User: The target is a stress-response A/B barrel domain-containing protein from Acetobacter orientalis, and the binder is a 76-residue minibinder.

Target sequence: MGLVAVMAGMGGAMPLAYAAPATPAHGAARPAATVVLSKSAQAVRQEALQVGAARFTAPDYKPGVVEHIVLFQFKPTATPAQRQEVTKRFMALAQQARRADGTLVIKSLEAGPQKSGEGADLGLDYGYVVRFASAGDRNYYVGRPIVHEAGQYDPAHDAFKAFAAPYLANVVVFDFTPTP

Starting binder: SEEERELIDDLRYLLRNFPLSPEARSAVEELIRTIERAARGEASSFEVQASARRAMRLLDDPAATKILFGLFFQYW

Co-folded model of the target and the binder:
């Protein structure tokens, strides 16, 4: 009767394994469930499936300005220094968000704190306006989970999302191409 | 559906594995119920998102926040 000696061999130099890598199982690159998505968002997901990730993210895919408005509400527990660091890293994406060949993805990026006194701000603290030259550039930047194929989305933006998420209570996004 | 079950399983993982206040726990449980209603056509995606935002506001733990955020708000 052969006992497998594999267990004894593991005891001598086994590297520390992380306890259940639950984080990759909970939120890594998983497509959003349909019940979460508006009809507009469902249409974008279908578009990506129909044309494929390479075409969907190409710099010449649907040329023309896309304005990408992002509004944050920070958690009450996020300190002023943490809020400043989030914005600092967001603004750094203007130079860090690049395709593999080094080409910049963002055409312009502006940001600022909430200043409206109209009572219609919904508690949103900070706004960012990201401009892209094409839908393909916007799609490459936004990336996961719509585009999850390695090398076909912006790793800098992906890392920024992971950094910022713990400090945020709410995010609102509105994308549009200006009408003529 | 399978998408909805996976989402609910991830939320139950939050309930089991993180130190949630009673208020945060209740909000995550309500979110699960709202998703179940949405799966039956009895709630809109707006209602699911609003419920998720309520839960987000109540989470204190950074790791729990990151998980919930990734499920609902990672398109930005």
């Amino acid at each position: 009767m052969g006992l497998v000696a594999v267990m004894a061999g593991m005891g001598g130099a086994m590297p520390l394994a992380y306890a259940a890598p639950a984080t990759p199982a909970h939120g890594a690159a998983r497509p959003a469930a349909t019940v979460v998505l508006s009809k507009s968002a469902q249409a974008v997901r279908q578009e990506a499936l129909q044309v494929g990730a390479a075409r969907f993210t190409a710099p010449d895919y649907k040329p023309g300005v896309v304005e990408h408005i992002v509004l944050f509400q920070f958690k009450p527990t996020a300190t002023p220094a943490q809020r400043q660091e989030v914005t600092k890293r967001f603004m750094a994406l203007a130079q860090q968000a690049r395709r593999a060949d080094g080409t910049l993805v963002i055409k312009s990026l502006e940001a600022g704190p909430q200043k409206s006194g109209e009572g219609a701000d919904l508690g949103l603290d900070y706004g960012y306006v990201v401009r892209f030259a094409s839908a393909g550039d916007r799609n490459y930047y936004v990336g996961r989970p719509i585009v999850h194929e390695a090398g076909q989305y912006d790793p800098a933006h992906d890392a920024f999302k992971a950094f910022a998420a713990p400090y945020l209570a709410n995010v609102v996004v509105f994308d549009f191409t200006p009408t003529p | 559906s399978e998408e909805e079950r996976e989402l609910i399983d991830d939320l139950r993982y939050l309930l089991r594995n993180f130190p949630l206040s009673p208020e945060a726990r209740s909000a995550v449980e309500e979110l699960i119920r709202t998703i179940e209603r949405a799966a039956r056509g009895e709630a809109s995606s707006f209602e699911v998102q609003a419920s998720a935002r309520r839960a987000m506001r109540l989470l204190d733990d950074p790791a729990a926040t990151k998980i919930l955020f990734g499920l609902f708000f990672q398109y930005w």

Where does the binder sit?

Expert: Every structure and outcome here is computed, and none is measured. In the model, the binder's first three helices meet a target stretch that includes Arg30, Val35 and Val36. Its third helix also reaches target Lys75 and Asn170. Its fourth helix and tail lie against a largely nonpolar target surface that includes Val70, Phe72, Phe160 and Val171.

User: What happens in the first trial, with E3R and S45E?

Expert: The pair ranks far worse than the start, and no reliable binding arrangement emerges. Originally, binder Glu3 forms a salt bridge with target Arg45 and hydrogen bonds with target Thr34, while binder Ser45 rests against target Val36 and Leu37. Charge repulsion could explain trouble at the first position, and a charge beside nonpolar groups at the second, but neither substitution is isolated. The start remains the working design.

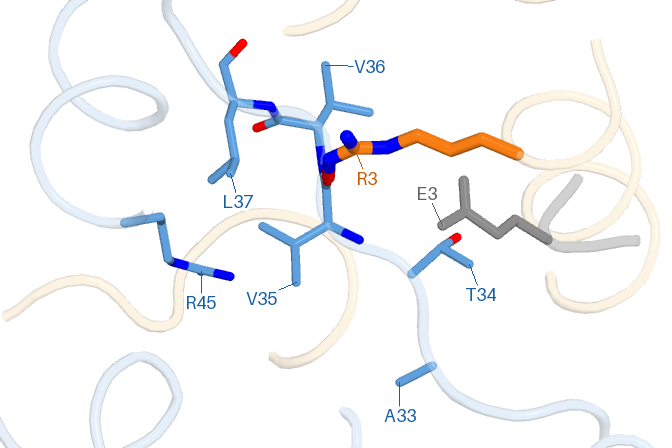
E3R is shown with the old side chain in gray, the new one in orange and target residues, including Thr34 and Arg45, in blue. These views use one predicted model apiece and draw its polar contacts as dashes; only those that persist from model to model count as bonds in the text.

User: What about E4K?

Expert: It ranks about the same and is not kept. Binder Glu4 touches target Val35, whereas the lysine finds no lasting partner, and binder Tyr75 picks up target Val142. The negative charge at position 4 appears dispensable.

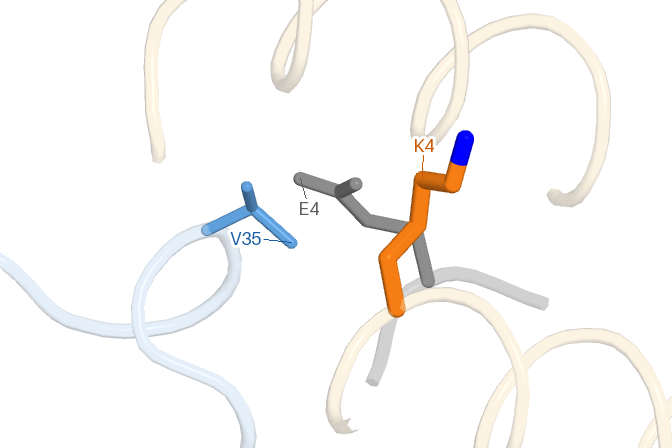
E4K is shown beside target Val35.

User: How do V48P and F69G fare together?

Expert: The ranking hardly moves, so the working design stays. Binder Pro48 sits against target Val36, which the valine only grazed. Glycine gives up the contacts of binder Phe69 with target Ala165, Leu168 and Val171. New contacts elsewhere, including a hydrogen bond from binder Thr65 to target Lys75, may offset that loss.

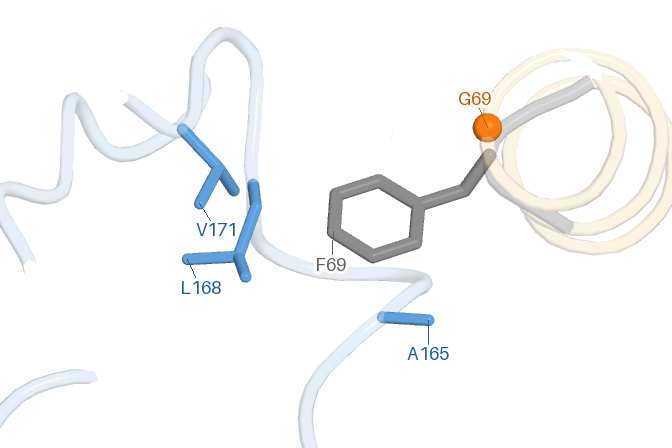
F69G is shown with target Ala165, Leu168 and Val171.

User: And Y13T?

Expert: This also ranks about level and is set aside. The ring of binder Tyr13 lies against target Ala22 and His26, and the shorter threonine holds neither, suggesting that these contacts contribute little.

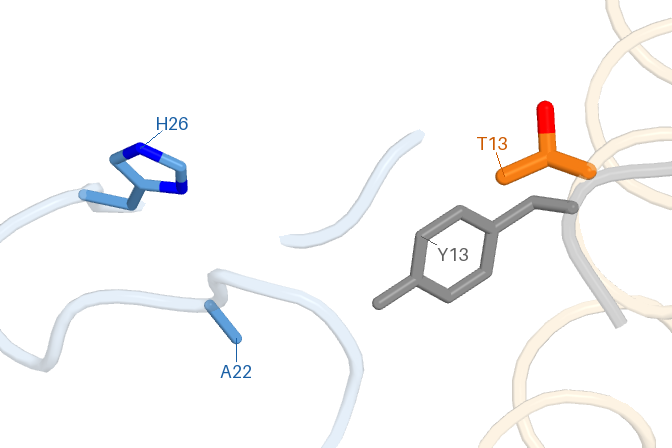
Y13T is shown with target Ala22 and His26.

User: What does W76I do?

Expert: It ranks better and becomes the working design. At the binder's tip, Trp76 contacts target Val70, Phe72, Phe160, Lys161, Leu168 and Val171. Isoleucine lets go of target Phe160 and Leu168 but keeps the others, along with a backbone hydrogen bond to target His157. Elsewhere, binder Val48 gains target Val36, and binder Met56 gains target Leu168. A smaller hydrophobic tip may let the rest of the binder settle more comfortably.

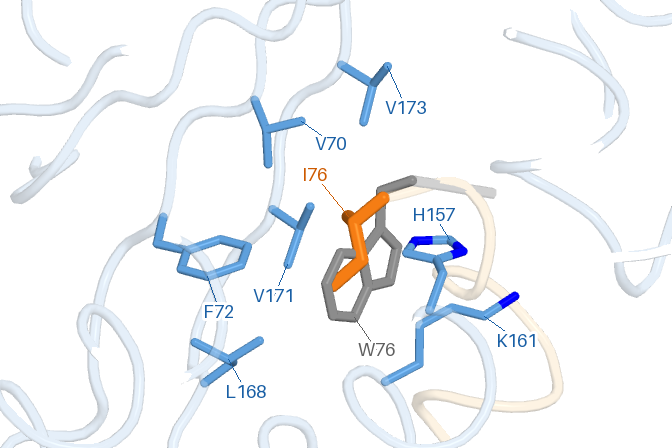
W76I is shown with target residues including Val70, Phe72, His157 and Val171.

User: What comes of combining S45W, D61E and Y75D?

Expert: The combination ranks better, and all three substitutions carry forward. In the third helix, binder Trp45 keeps the serine's contacts with target Val36 and Leu37 and extends to Ser38, plausibly because its broad ring covers more surface. In the tail, Asp75 trades the tyrosine's contacts with target Pro145 and Ile146 for Val142. Binder position 61 has no stable partner before or after. The credit cannot be divided, but the gain comes despite losing the salt bridge between binder Glu3 and target Arg45.

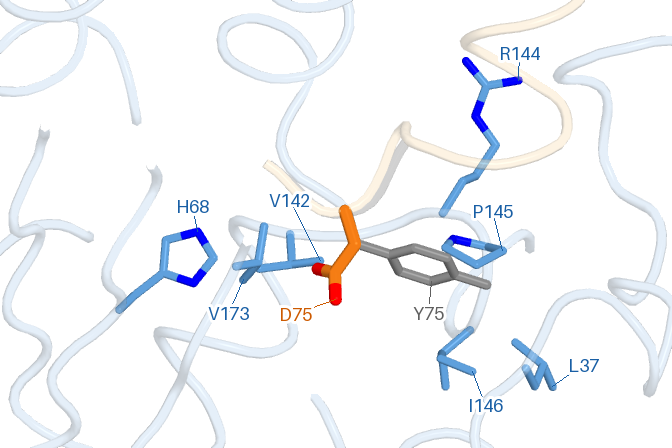
Y75D is shown with target residues including Val142, Arg144, Pro145 and Ile146.

User: How about E4R with G70F?

Expert: Together they rank better and join the working design. Binder Gly70, in the fourth helix, has no lasting contact, while phenylalanine lies against target Lys161 and Ala162. Binder Arg4 loses the glutamate's contact with target Val35 and only brushes target Ala33. An aromatic ring can cover the hydrocarbon part of a lysine, and replacing glycine often steadies a helix, though this trial does not separate the two substitutions.

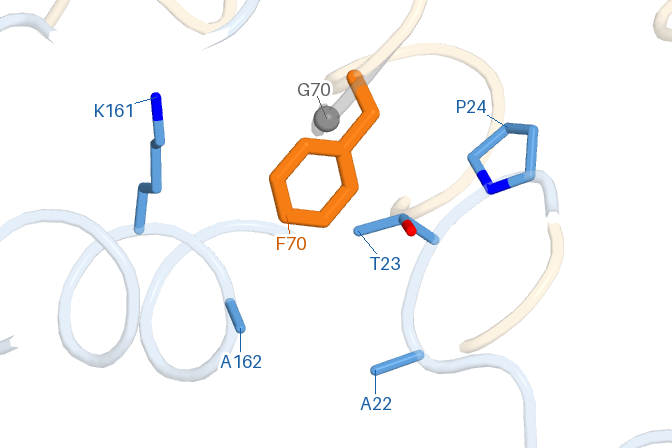
G70F is shown with target residues including Pro24, Lys161 and Ala162.

User: What is the result of K66S?

Expert: The serine version ranks better and is kept. Binder Lys66 contacts target Ala162 and Ala165, whereas serine just skims target Ala165 and Pro166. Meanwhile, binder Phe73 gains target Val171, and binder Pro62 loses its packing against target Pro166. Removing a long, charged side chain may let the fourth helix and tail fit this nonpolar surface better.

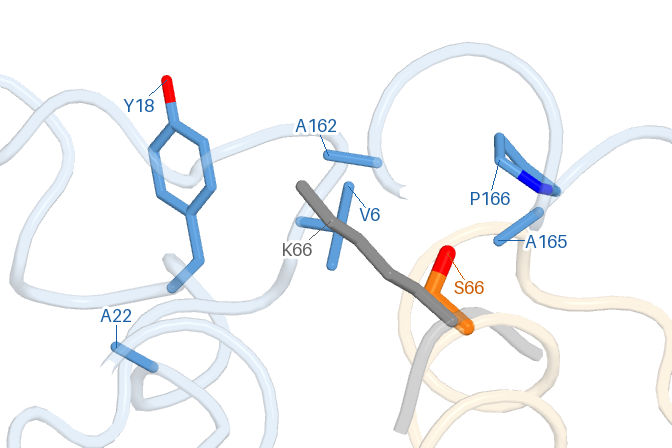
K66S is shown with target residues including Ala162, Ala165 and Pro166.

User: And D10Y?

Expert: That ranks far worse and is dropped. Binder Asp10, in the first helix, forms a salt bridge with target Arg30. Tyrosine removes the charge and adds bulk, either of which might matter, but the variant cannot be placed reliably enough to read its contacts.

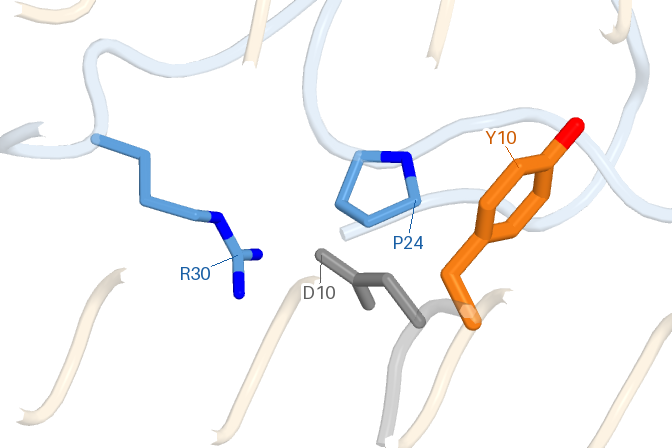
D10Y is shown near target Pro24 and Arg30, with the variant laid onto the earlier design's pose.

User: What do M56Y and I67Y give?

Expert: They rank far worse, so neither is kept. Binder Tyr56 retains the methionine's contacts and adds hydrogen bonds to the target backbone at Ala165 and Leu168. Binder Tyr67 reaches target Pro24, where isoleucine had no partner. However, binder Arg53 loses packing against target Asn170, and binder Phe69 loses target Leu168 and Val171. The added rings may make their contacts at their neighbors' expense.

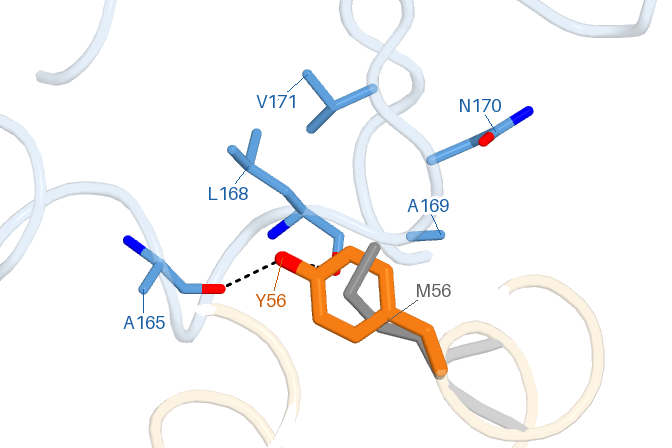
M56Y is shown with target Ala165, Leu168, Ala169, Asn170 and Val171.

User: How does R53E fare?

Expert: It ranks far worse, leaving the working design unchanged. Binder Arg53 lies along a target strand, hydrogen bonding to Asn170 and the backbone of Val171. With glutamate, no dependable arrangement is predicted. Its shorter side chain cannot donate hydrogen bonds as arginine does, which probably leaves it poorly matched to this strand.

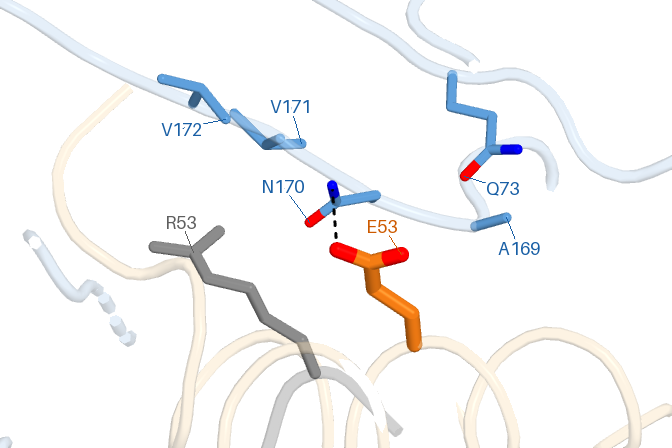
R53E is shown with target residues including Asn170 and Val171.

User: What about M56I?

Expert: Isoleucine ranks far worse, so methionine stays. The backbone hydrogen bond to target Lys75 survives, but packing against target Ala169 and Asn170 disappears, as do some more distant contacts. Methionine's flexible, unbranched chain may fit where a branched one cannot. The tyrosine result is consistent with a need for that shape, although it involves a second substitution.

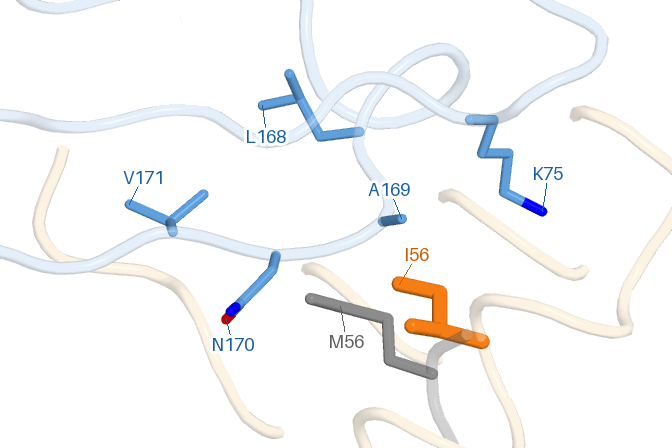
M56I is shown with target residues including Lys75, Ala169 and Asn170.

User: What happens with D10E?

Expert: The rank is essentially unchanged, and aspartate stays. Binder Glu10 exchanges the salt bridge to target Arg30 for packing and a hydrogen bond with target His26. That particular bridge therefore seems replaceable, and the position appears to accept either acidic side chain much more readily than tyrosine.

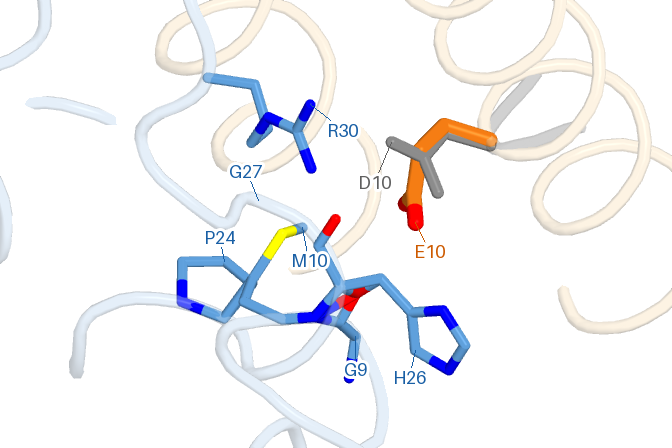
D10E is shown with target residues including His26 and Arg30.

User: How do Y13K, L59M and F70Y do together?

Expert: This set ranks far worse and is discarded. Binder position 13 has no steady contact either way, and position 59 keeps its backbone hydrogen bond to target Lys75. Binder Tyr70 adds a hydrogen bond to the backbone of target Ala162 but loses the phenylalanine's packing against target Lys161. Binder Gln74 also loses a hydrogen bond to that lysine, and binder Phe73 loses target Val171. Disruption of this patch may explain the drop, but no single substitution can be blamed.

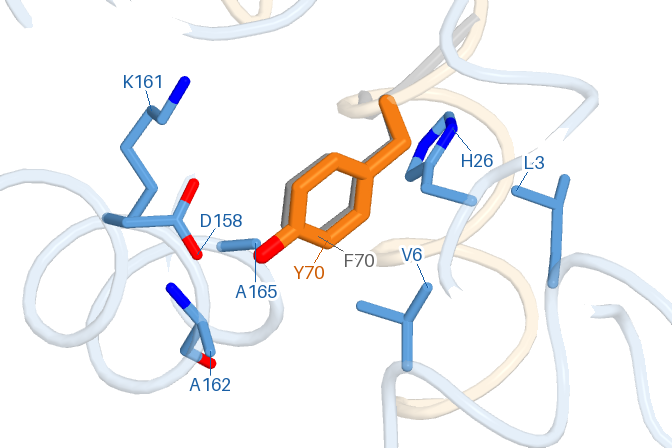
F70Y is shown with target residues including Lys161 and Ala162.

User: And L7H, Q49A and F72S?

Expert: The variant ranks far worse, has no trustworthy placement and is not adopted. All three original residues meet target Val36: binder Leu7 grazes it, binder Gln49 hydrogen bonds to its backbone, and binder Phe72 rests against it. Removing both nonpolar cover and a hydrogen bond there may be too much at once.

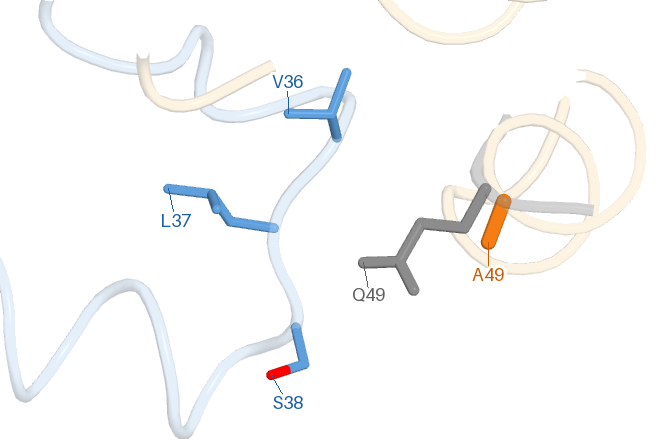
Q49A is shown near target Val36, Leu37 and Ser38, with the variant laid onto the earlier design's pose.

User: What does P62L do?

Expert: It ranks far worse, so proline stays. Binder Pro62 only brushes target Pro166, and the leucine variant yields no reliable complex, so contacts do not explain the result. Proline may help set the backbone geometry at the start of the fourth helix.

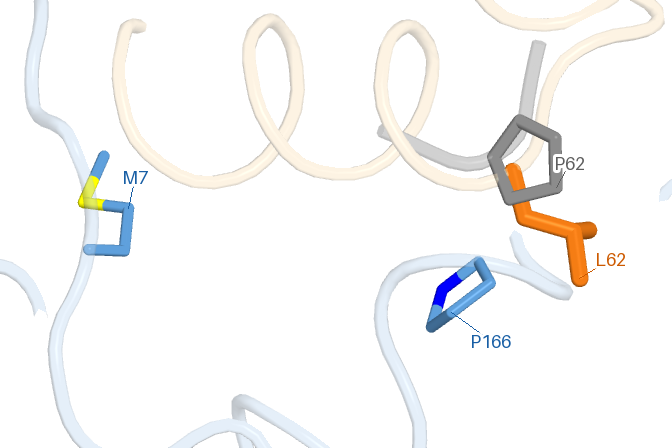
P62L is shown with target Met7 and Pro166.

User: Which design is best overall?

Expert: It is the working design carrying E4R, S45W, D61E, K66S, G70F, Y75D and W76I. It ranks far better than the start, and its interface is predicted with confidence.

Final binder: SEERRELIDDLRYLLRNFPLSPEARSAVEELIRTIERAARGEASWFEVQASARRAMRLLDEPAATSILFFLFFQDI

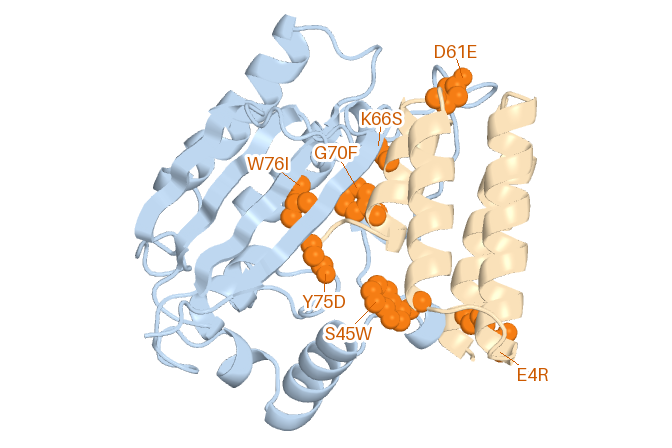
The whole final complex is shown with the target in pale blue, the binder in pale orange and side chains that differ from the start as orange spheres.

User: What does this target want from a binder?

Expert: The predictions favor a compact hydrophobic residue at binder position 76, against target Val70, Phe72 and Phe160, and a small serine at binder position 66. Along the target strand from Ala169 to Val171, they favor the binder's hydrogen-bonding Arg53 and flexible Met56. Single substitutions also support keeping binder Pro62 and an acidic residue at position 10.

Evidence from combined substitutions is less specific. It favors binder Phe70 against target Lys161 and Ala162, with binder Trp45, Gln49 and Phe72 supplying aromatic cover and a hydrogen bond around target Val36.

On the binder, the predictions argue against charge reversal at 53, isoleucine at 56, tyrosine at 10 and leucine at 62. They also caution against adding bulk or hydrogen bonds at the cost of existing packing.